A phenylalanine sits between a lysine and three leucines on a helix of our target, a UspA domain-containing protein, giving that stretch an aromatic, greasy character. The binder is a 67-residue minibinder with two helices. All structures and binding effects here are computed rather than measured, so they may be mistaken.

Target sequence: MLRILVPIDGSEHALVAVQEVIQLAAKLAQPAEVLLLNVQHPVPAKFLLLGKGTPSDKRELEAPLREAGEETLQPARDLLERAKITHACHVELGHPAETIAKFARTFHCEMIVMATRGLNAGAGLLLGSVATKVVHLAEIPVLLVR

Starting binder: SKLKAMLEKKLKRMLDNFFAAVAEYKELIANASGEERERLKKEAKRVLQKKVADFFAVHAEIEAADQ

A model of the two together, with the target as the first chain:
């Protein structure tokens, strides 16, 4: 089974990447599994120092982030469900590019498919900062979608 | 700097308010049932997500002040 990682940041560009993966999966000779990944901000250590600093405090701060990540993934999940593509959803806390590259290794992904730009779309032909870093960090092919 | 100290004091108040809101919603939800309980859960998600987003906005100001 071909395992394809698709990072989702809530932008319309990320949904275009999902649509391209659906078209790619329909043409593959072997079945594909799509892993959707949203990366939420890490909780800075200083937030825990300013609070009570308990493990419960950390979990309570992280819960809204994890819920926001699941909500961000829902439109992409809906597209894959409608297309009947095998998939799983993940929310991780961390820095985006590093987390994407680490996740790809940990889950033995064979390809990353991602948008060239995210929420903060810049001038025409430039790659977004996350996409640029993922290309440098990844040990597997990265397909960039416009 | 005085700006950074003010922002850190603001962040502390925001964190205290966040944890107070968590405790309040847990109590309200525990004492509710049916549609009211589901309404409170939905409200809590929206409110707590906004409070966390506001933290990160202030945190970004603190990081910029360190530049």
């Amino acid at each position: 089974m071909l395992r394809i990682l698709v990072p989702i940041d809530g932008s319309e560009h990320a949904l275009v990447a999902v649509q391209e993966v659906i078209q790619l999966a329909a043409k593959l000779a072997q079945p594909a599994e799509v892993l959707l990944l949203n990366v939420q901000h890490p909780v800075p250590a200083k937030f825990l120092l300013l609070g009570k600093g308990t493990p419960s405090d950390k979990r309570e701060l992280e819960a809204p982030l994890r819920e926001a990540g699941e909500e961000t993934l829902q439109p992409a999940r809906d597209l894959l469900e409608r297309a009947k593509i095998t998939h799983a959803c993940h929310v991780e806390l961390g820095h985006p590019a590093e987390t994407i590259a680490k996740f790809a290794r940990t889950f033995h992904c064979e390809m990353i498919v991602m948008a060239t730009r995210g929420l903060n779309a810049g001038a025409g032909l430039l790659l977004g900062s996350v996409a640029t870093k993922v290309v440098h960090l990844a040990e597997i092919p990265v397909l960039l979608v416009r | 700097s005085k700006l950074k100290a003010m922002l850190e004091k603001k962040l502390k108040r925001m964190l205290d308010n966040f944890f107070a809101a968590v405790a309040e919603y847990k109590e309200l939800i525990a004492n509710a049932s049916g549609e009211e309980r589901e309404r409170l859960k939905k409200e809590a998600k929206r409110v707590l997500q906004k409070k966390v987003a506001d933290f990160f906005a202030v945190h970004a100001e603190i990081e910029a002040a360190d530049q």

The starting design cannot be placed on the target with confidence. Each mutant is made from the best design so far and compared with it, and mutations always refer to the binder.

## Mutant 1: F19V and Q49M

F19V with Q49M ranks worse. Helix 1 trades an aromatic ring for a small branched side chain, and helix 2 trades an amide for a thioether. Neither parent nor mutant docks reliably, so contacts cannot explain the drop. We keep the start.

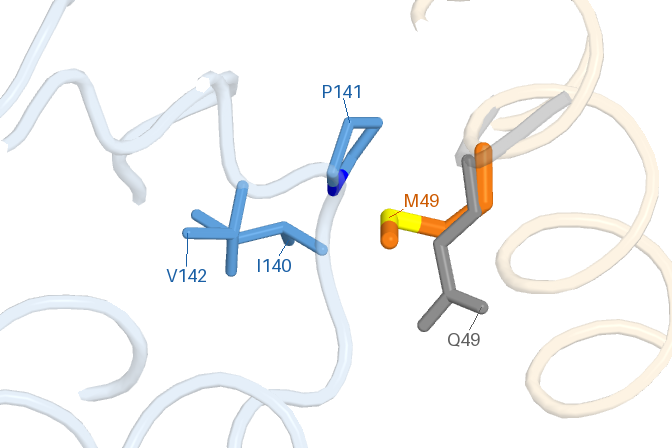
Q49M near target I140, P141 and V142, with the old binder laid onto the new pose (old side chain gray, new orange, target residues blue). Each close-up shows one of several predicted models, with close polar atoms joined by dashes; the discussion ignores those that don't recur across predictions.

## Mutant 2: L48V

L48V is predicted to be neutral. Shortening this helix 2 side chain leaves the placement as uncertain as before, and the mutation is set aside.

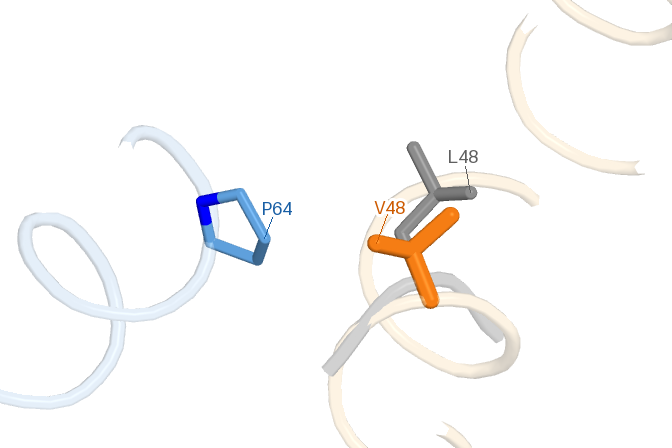
L48V with target P64.

## Mutant 3: K12N and F19W

Together, K12N and F19W are predicted to be harmful. Helix 1 loses a positive charge and gains a larger ring, but there is still no trustworthy interface to interpret. The start stands.

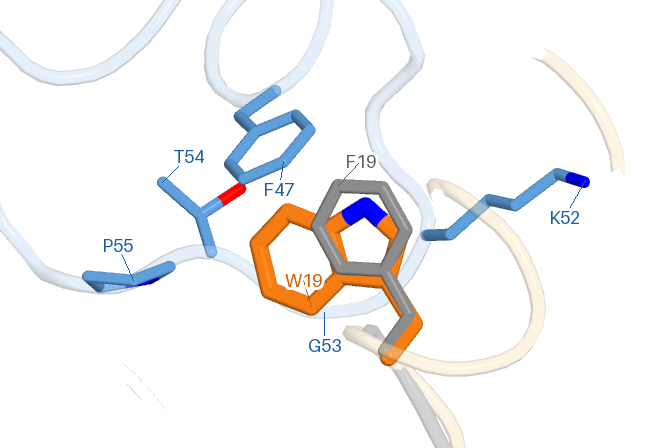
F19W near target F47, K52, G53, T54 and P55, with the old binder laid onto the new pose.

## Mutant 4: K41E

With K41E, computed binding goes up sharply. The binder now adopts a defined pose, yet E41, on helix 2, makes no lasting contact with the target. The charge reversal may act indirectly, through the binder's own helices or its overall electrostatics; the contacts do not say. This becomes the best design so far.

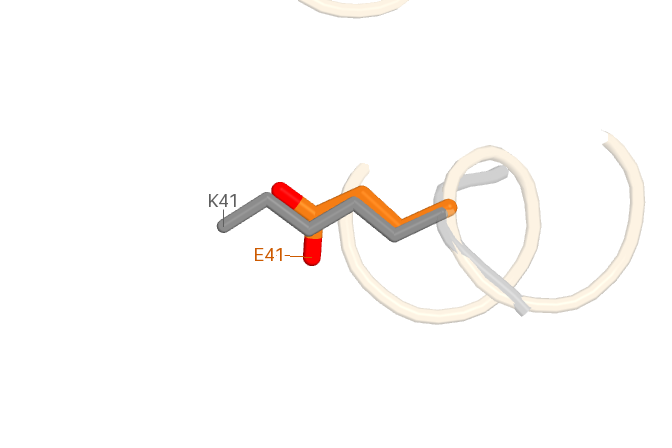
K41E, with no target residue close enough to draw.

## Mutant 5: F18Y and H59F

F18Y with H59F is expected to be a much weaker binder. In the parent, F18 on helix 1 rests against target E60, L61 and P64, while H59 on helix 2 meets target P44, K46 and F47. The mutant loses its defined pose. An added hydroxyl or a larger, nonpolar ring could each disturb a close fit, and we cannot separate them. Both are dropped.

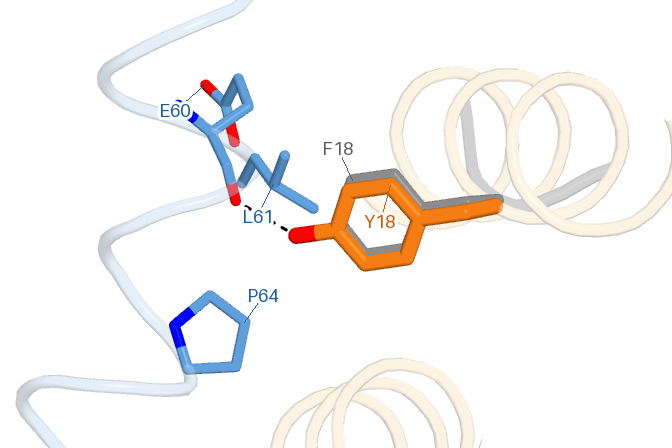
F18Y with target E60, L61 and P64.

## Mutant 6: V58L

V58L ranks about the same. Neither valine nor leucine at this helix 2 position touches the target consistently, which probably explains the indifference. V58 stays.

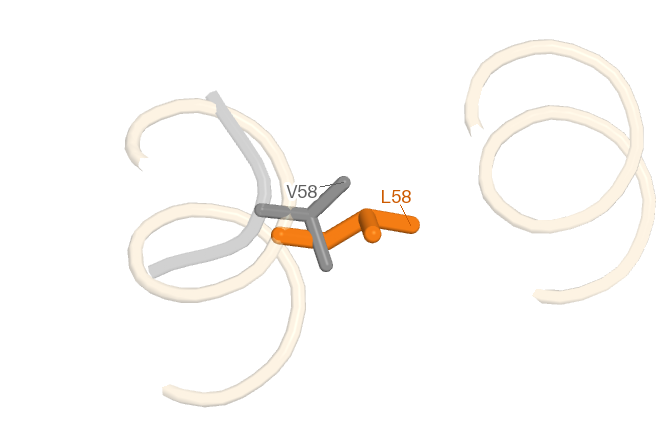
V58L, with no target residue near enough to show.

## Mutant 7: F19N and F55L

The pair F19N and F55L is predicted to be beneficial. On helix 1, F19 lay against target D57 and L61, whereas N19 only grazes D57 and E60. On helix 2, L55 keeps the old contact with target F47 but gives up L61. Binder L11 also gains target K46. A polar amide may suit the acidic neighbours better, or shedding two rings may let the helices settle; neither mutation can claim the credit alone. Both are carried forward.

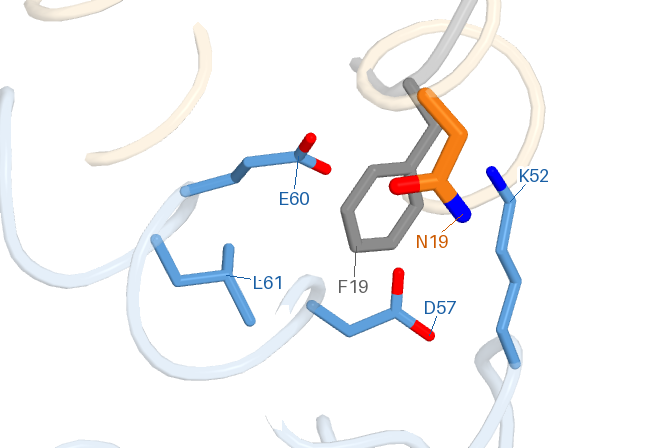
F19N with target K52, D57, E60 and L61.

## Mutant 8: F56L

F56L is predicted to be helpful. The phenylalanine on helix 2 touched target H41, P44, F47 and L65, and leucine retains all but L65. Binder H59 also lets go of target K46. Lost contacts hardly explain a gain, though leucine may fit more comfortably where the target's loop meets F47. This is now the best design so far.

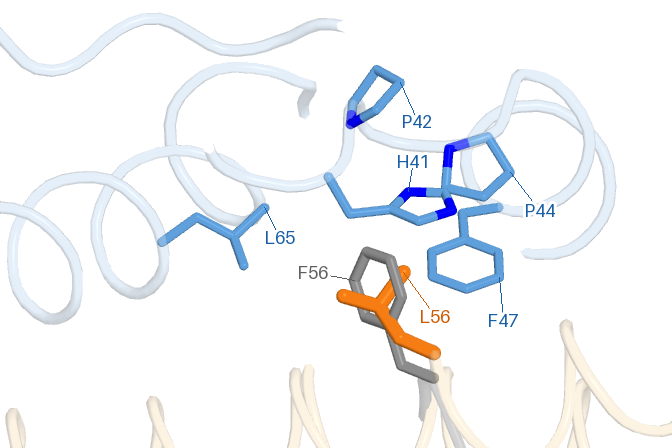
F56L with target H41, P42, P44, F47 and L65.

## Mutant 9: V52I and H59L

Computed binding falls steeply with V52I and H59L. Both are on helix 2, where V52 sat against target P64 and L65, and H59 against P44 and F47. The docking becomes unreliable. Isoleucine may crowd its site, or leucine may be a poor substitute for the flat imidazole. Neither is kept.

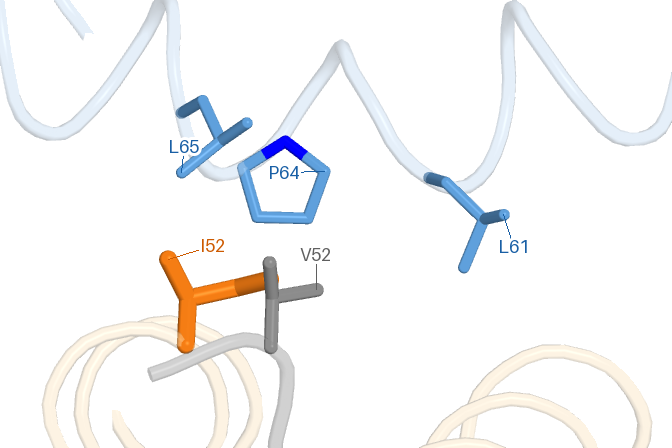
V52I with target L61, P64 and L65.

## Mutant 10: E8G

E8G ranks worse. E8, on helix 1, forms a salt bridge with target K46, and glycine offers nothing in its place. Losing that charge pair is the likely cost, perhaps compounded by glycine's poor helix propensity. We keep E8.

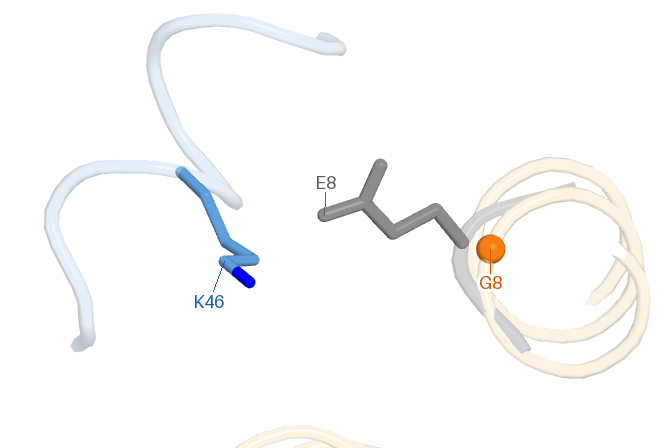
E8G with target K46.

## Mutant 11: L11A

L11A is predicted to be deleterious. Leucine reaches from helix 1 across target K46, F47 and L50, while alanine just brushes F47. Binder L15 picks up target L61, but the E8 salt bridge disappears, as does the contact between binder L56 and target F47. L11 seems both to cover this greasy patch and to steady the surrounding interface, and it stays.

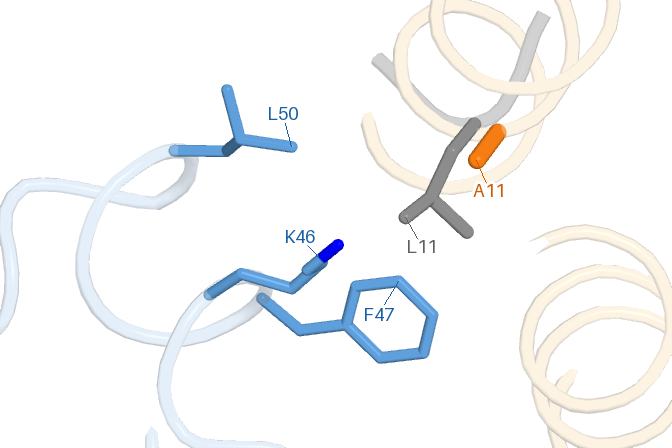
L11A with target K46, F47 and L50.

## Mutant 12: L11S and V52I

L11S with V52I ranks far worse. The pose is no longer dependable, and with it go the contacts of L11 with target K46, F47 and L50 and of V52 with P64 and L65. Small, polar serine probably covers the patch poorly, as alanine did. V52I has now appeared in two large losses, but never alone, so its share is unknown. Both are discarded.

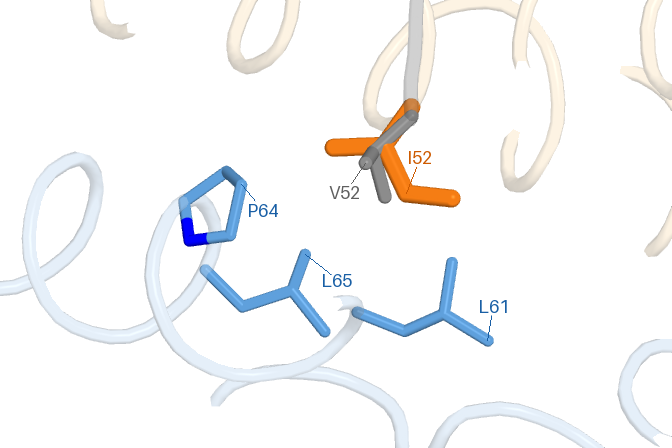
V52I with target L61, P64 and L65.

## Mutant 13: V52W

V52W alone is predicted to be very harmful. Valine nestles against target P64 and L65, and with tryptophan the binder finds no convincing placement. The helices presumably approach too closely here to admit an indole, so V52 is retained.

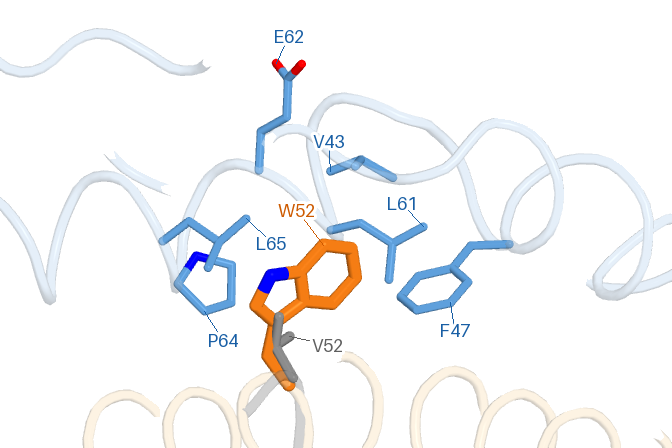
V52W near target V43, F47, L61, E62, P64 and L65, with the mutant laid onto the earlier design's pose.

## Mutant 14: Q49N

Q49N is expected to be a far weaker binder. From helix 2, glutamine lies along target P64 and A68 and hydrogen-bonds to E71. Asparagine, one methylene shorter, keeps P64 but bonds to E67 instead. Binder K45 gains a salt bridge to target E67, and V52 moves from target L65 to L61. Meanwhile binder L11 loses target L50, and binder K26 loses its salt bridge to target E60. Glutamine's reach appears to hold the interface in register. Q49 stays.

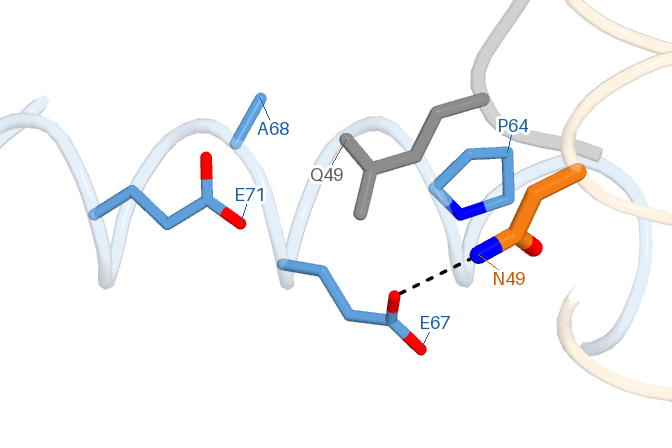
Q49N with target P64, E67, A68 and E71.

## Mutant 15: L55M

L55M is predicted to be harmless, with no clear gain. Methionine touches target F47 just as leucine does. Binder H59 and I62 pick up target K46, while binder L15 loses F47. Either aliphatic side chain seems adequate, and we continue with leucine.

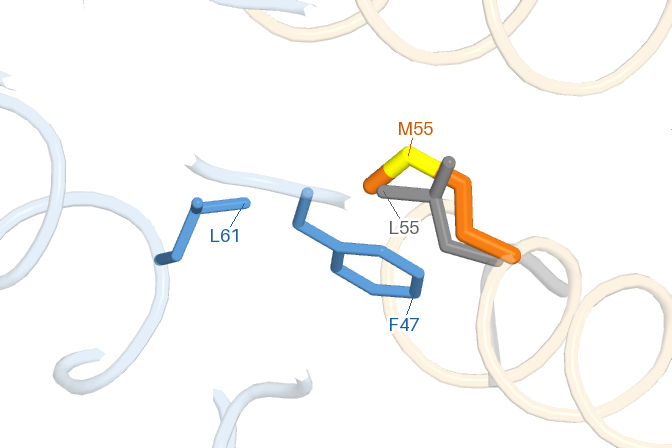
L55M with target F47 and L61.

## Mutant 16: K12R

K12R leaves computed binding essentially unchanged. Lysine on helix 1 only skims target L50, whereas arginine hydrogen-bonds to its backbone. A bond at the rim competes with water and may be worth little. The mutation is not adopted.

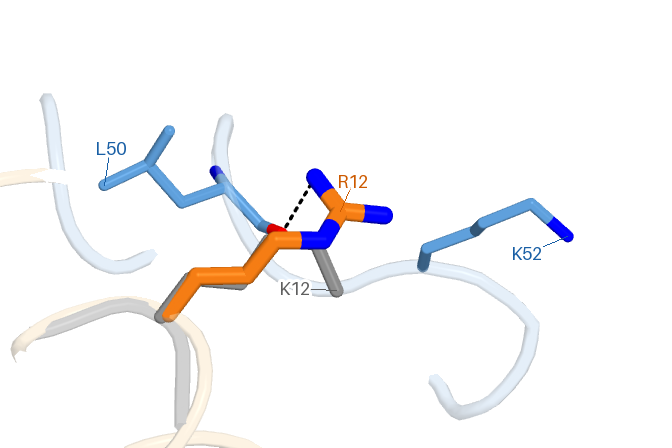
K12R with target L50 and K52.

## Mutant 17: L15W

With L15W, computed binding drops a long way. Leucine on helix 1 contacts target F47 and L50; tryptophan keeps both, adds G51 and L61, and hydrogen-bonds to the L50 backbone. Binder H59 gains target K46 as L11 loses it. The richer contacts do not account for the loss, although the bulky ring may strain the fit. L15 is kept.

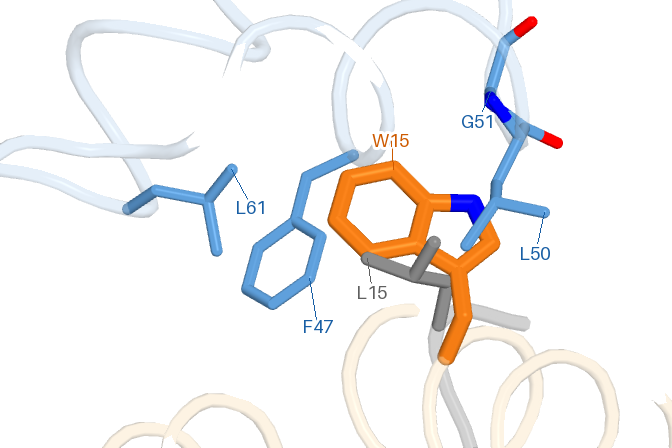
L15W with target F47, L50, G51 and L61.

## What the target wants

The overall best is mutant 8, carrying F19N, K41E, F55L and F56L. It ranks far better than the start, and its interface is predicted with confidence.

Final binder: SKLKAMLEKKLKRMLDNFNAAVAEYKELIANASGEERERLEKEAKRVLQKKVADLLAVHAEIEAADQ

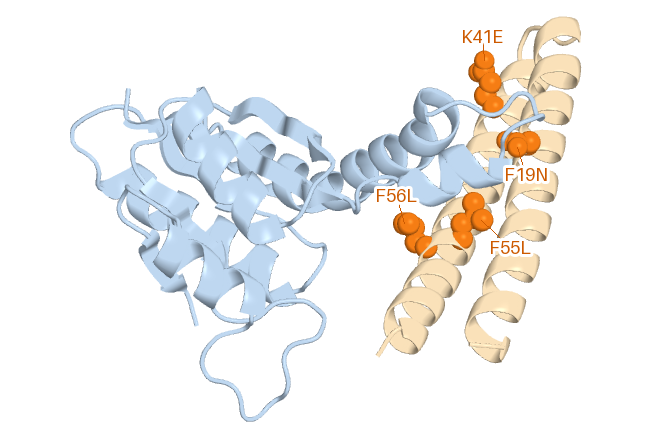
The final complex, with the target pale blue, the binder pale orange and side chains that differ from the start as orange spheres.

The predictions favor surrounding target F47 with medium-sized hydrophobic side chains: binder L11, L15, L55 and L56, joined by H59. L11 and L15 also cover target L50, and methionine serves equally well at 55. Along the target's next helix, binder F18 meets E60 and L61, L48 meets P64, and compact V52 fits against P64 and L65.

Around this core, the predictions favor an acid at binder position 8 for target K46 and a glutamine at 49, long enough to reach target E71. Binder K26 pairs with target E60, though it was never mutated. Glutamate at binder position 41 is strongly favored over lysine despite making no steady contact.

The changes to avoid are tryptophan at binder positions 15 or 52, shortening L11 or Q49, and glycine at 8. Replacing H59 and introducing F18Y or V52I are suspect, but were tried only in pairs. In these models, a close fit counts for more than added bulk or extra contacts.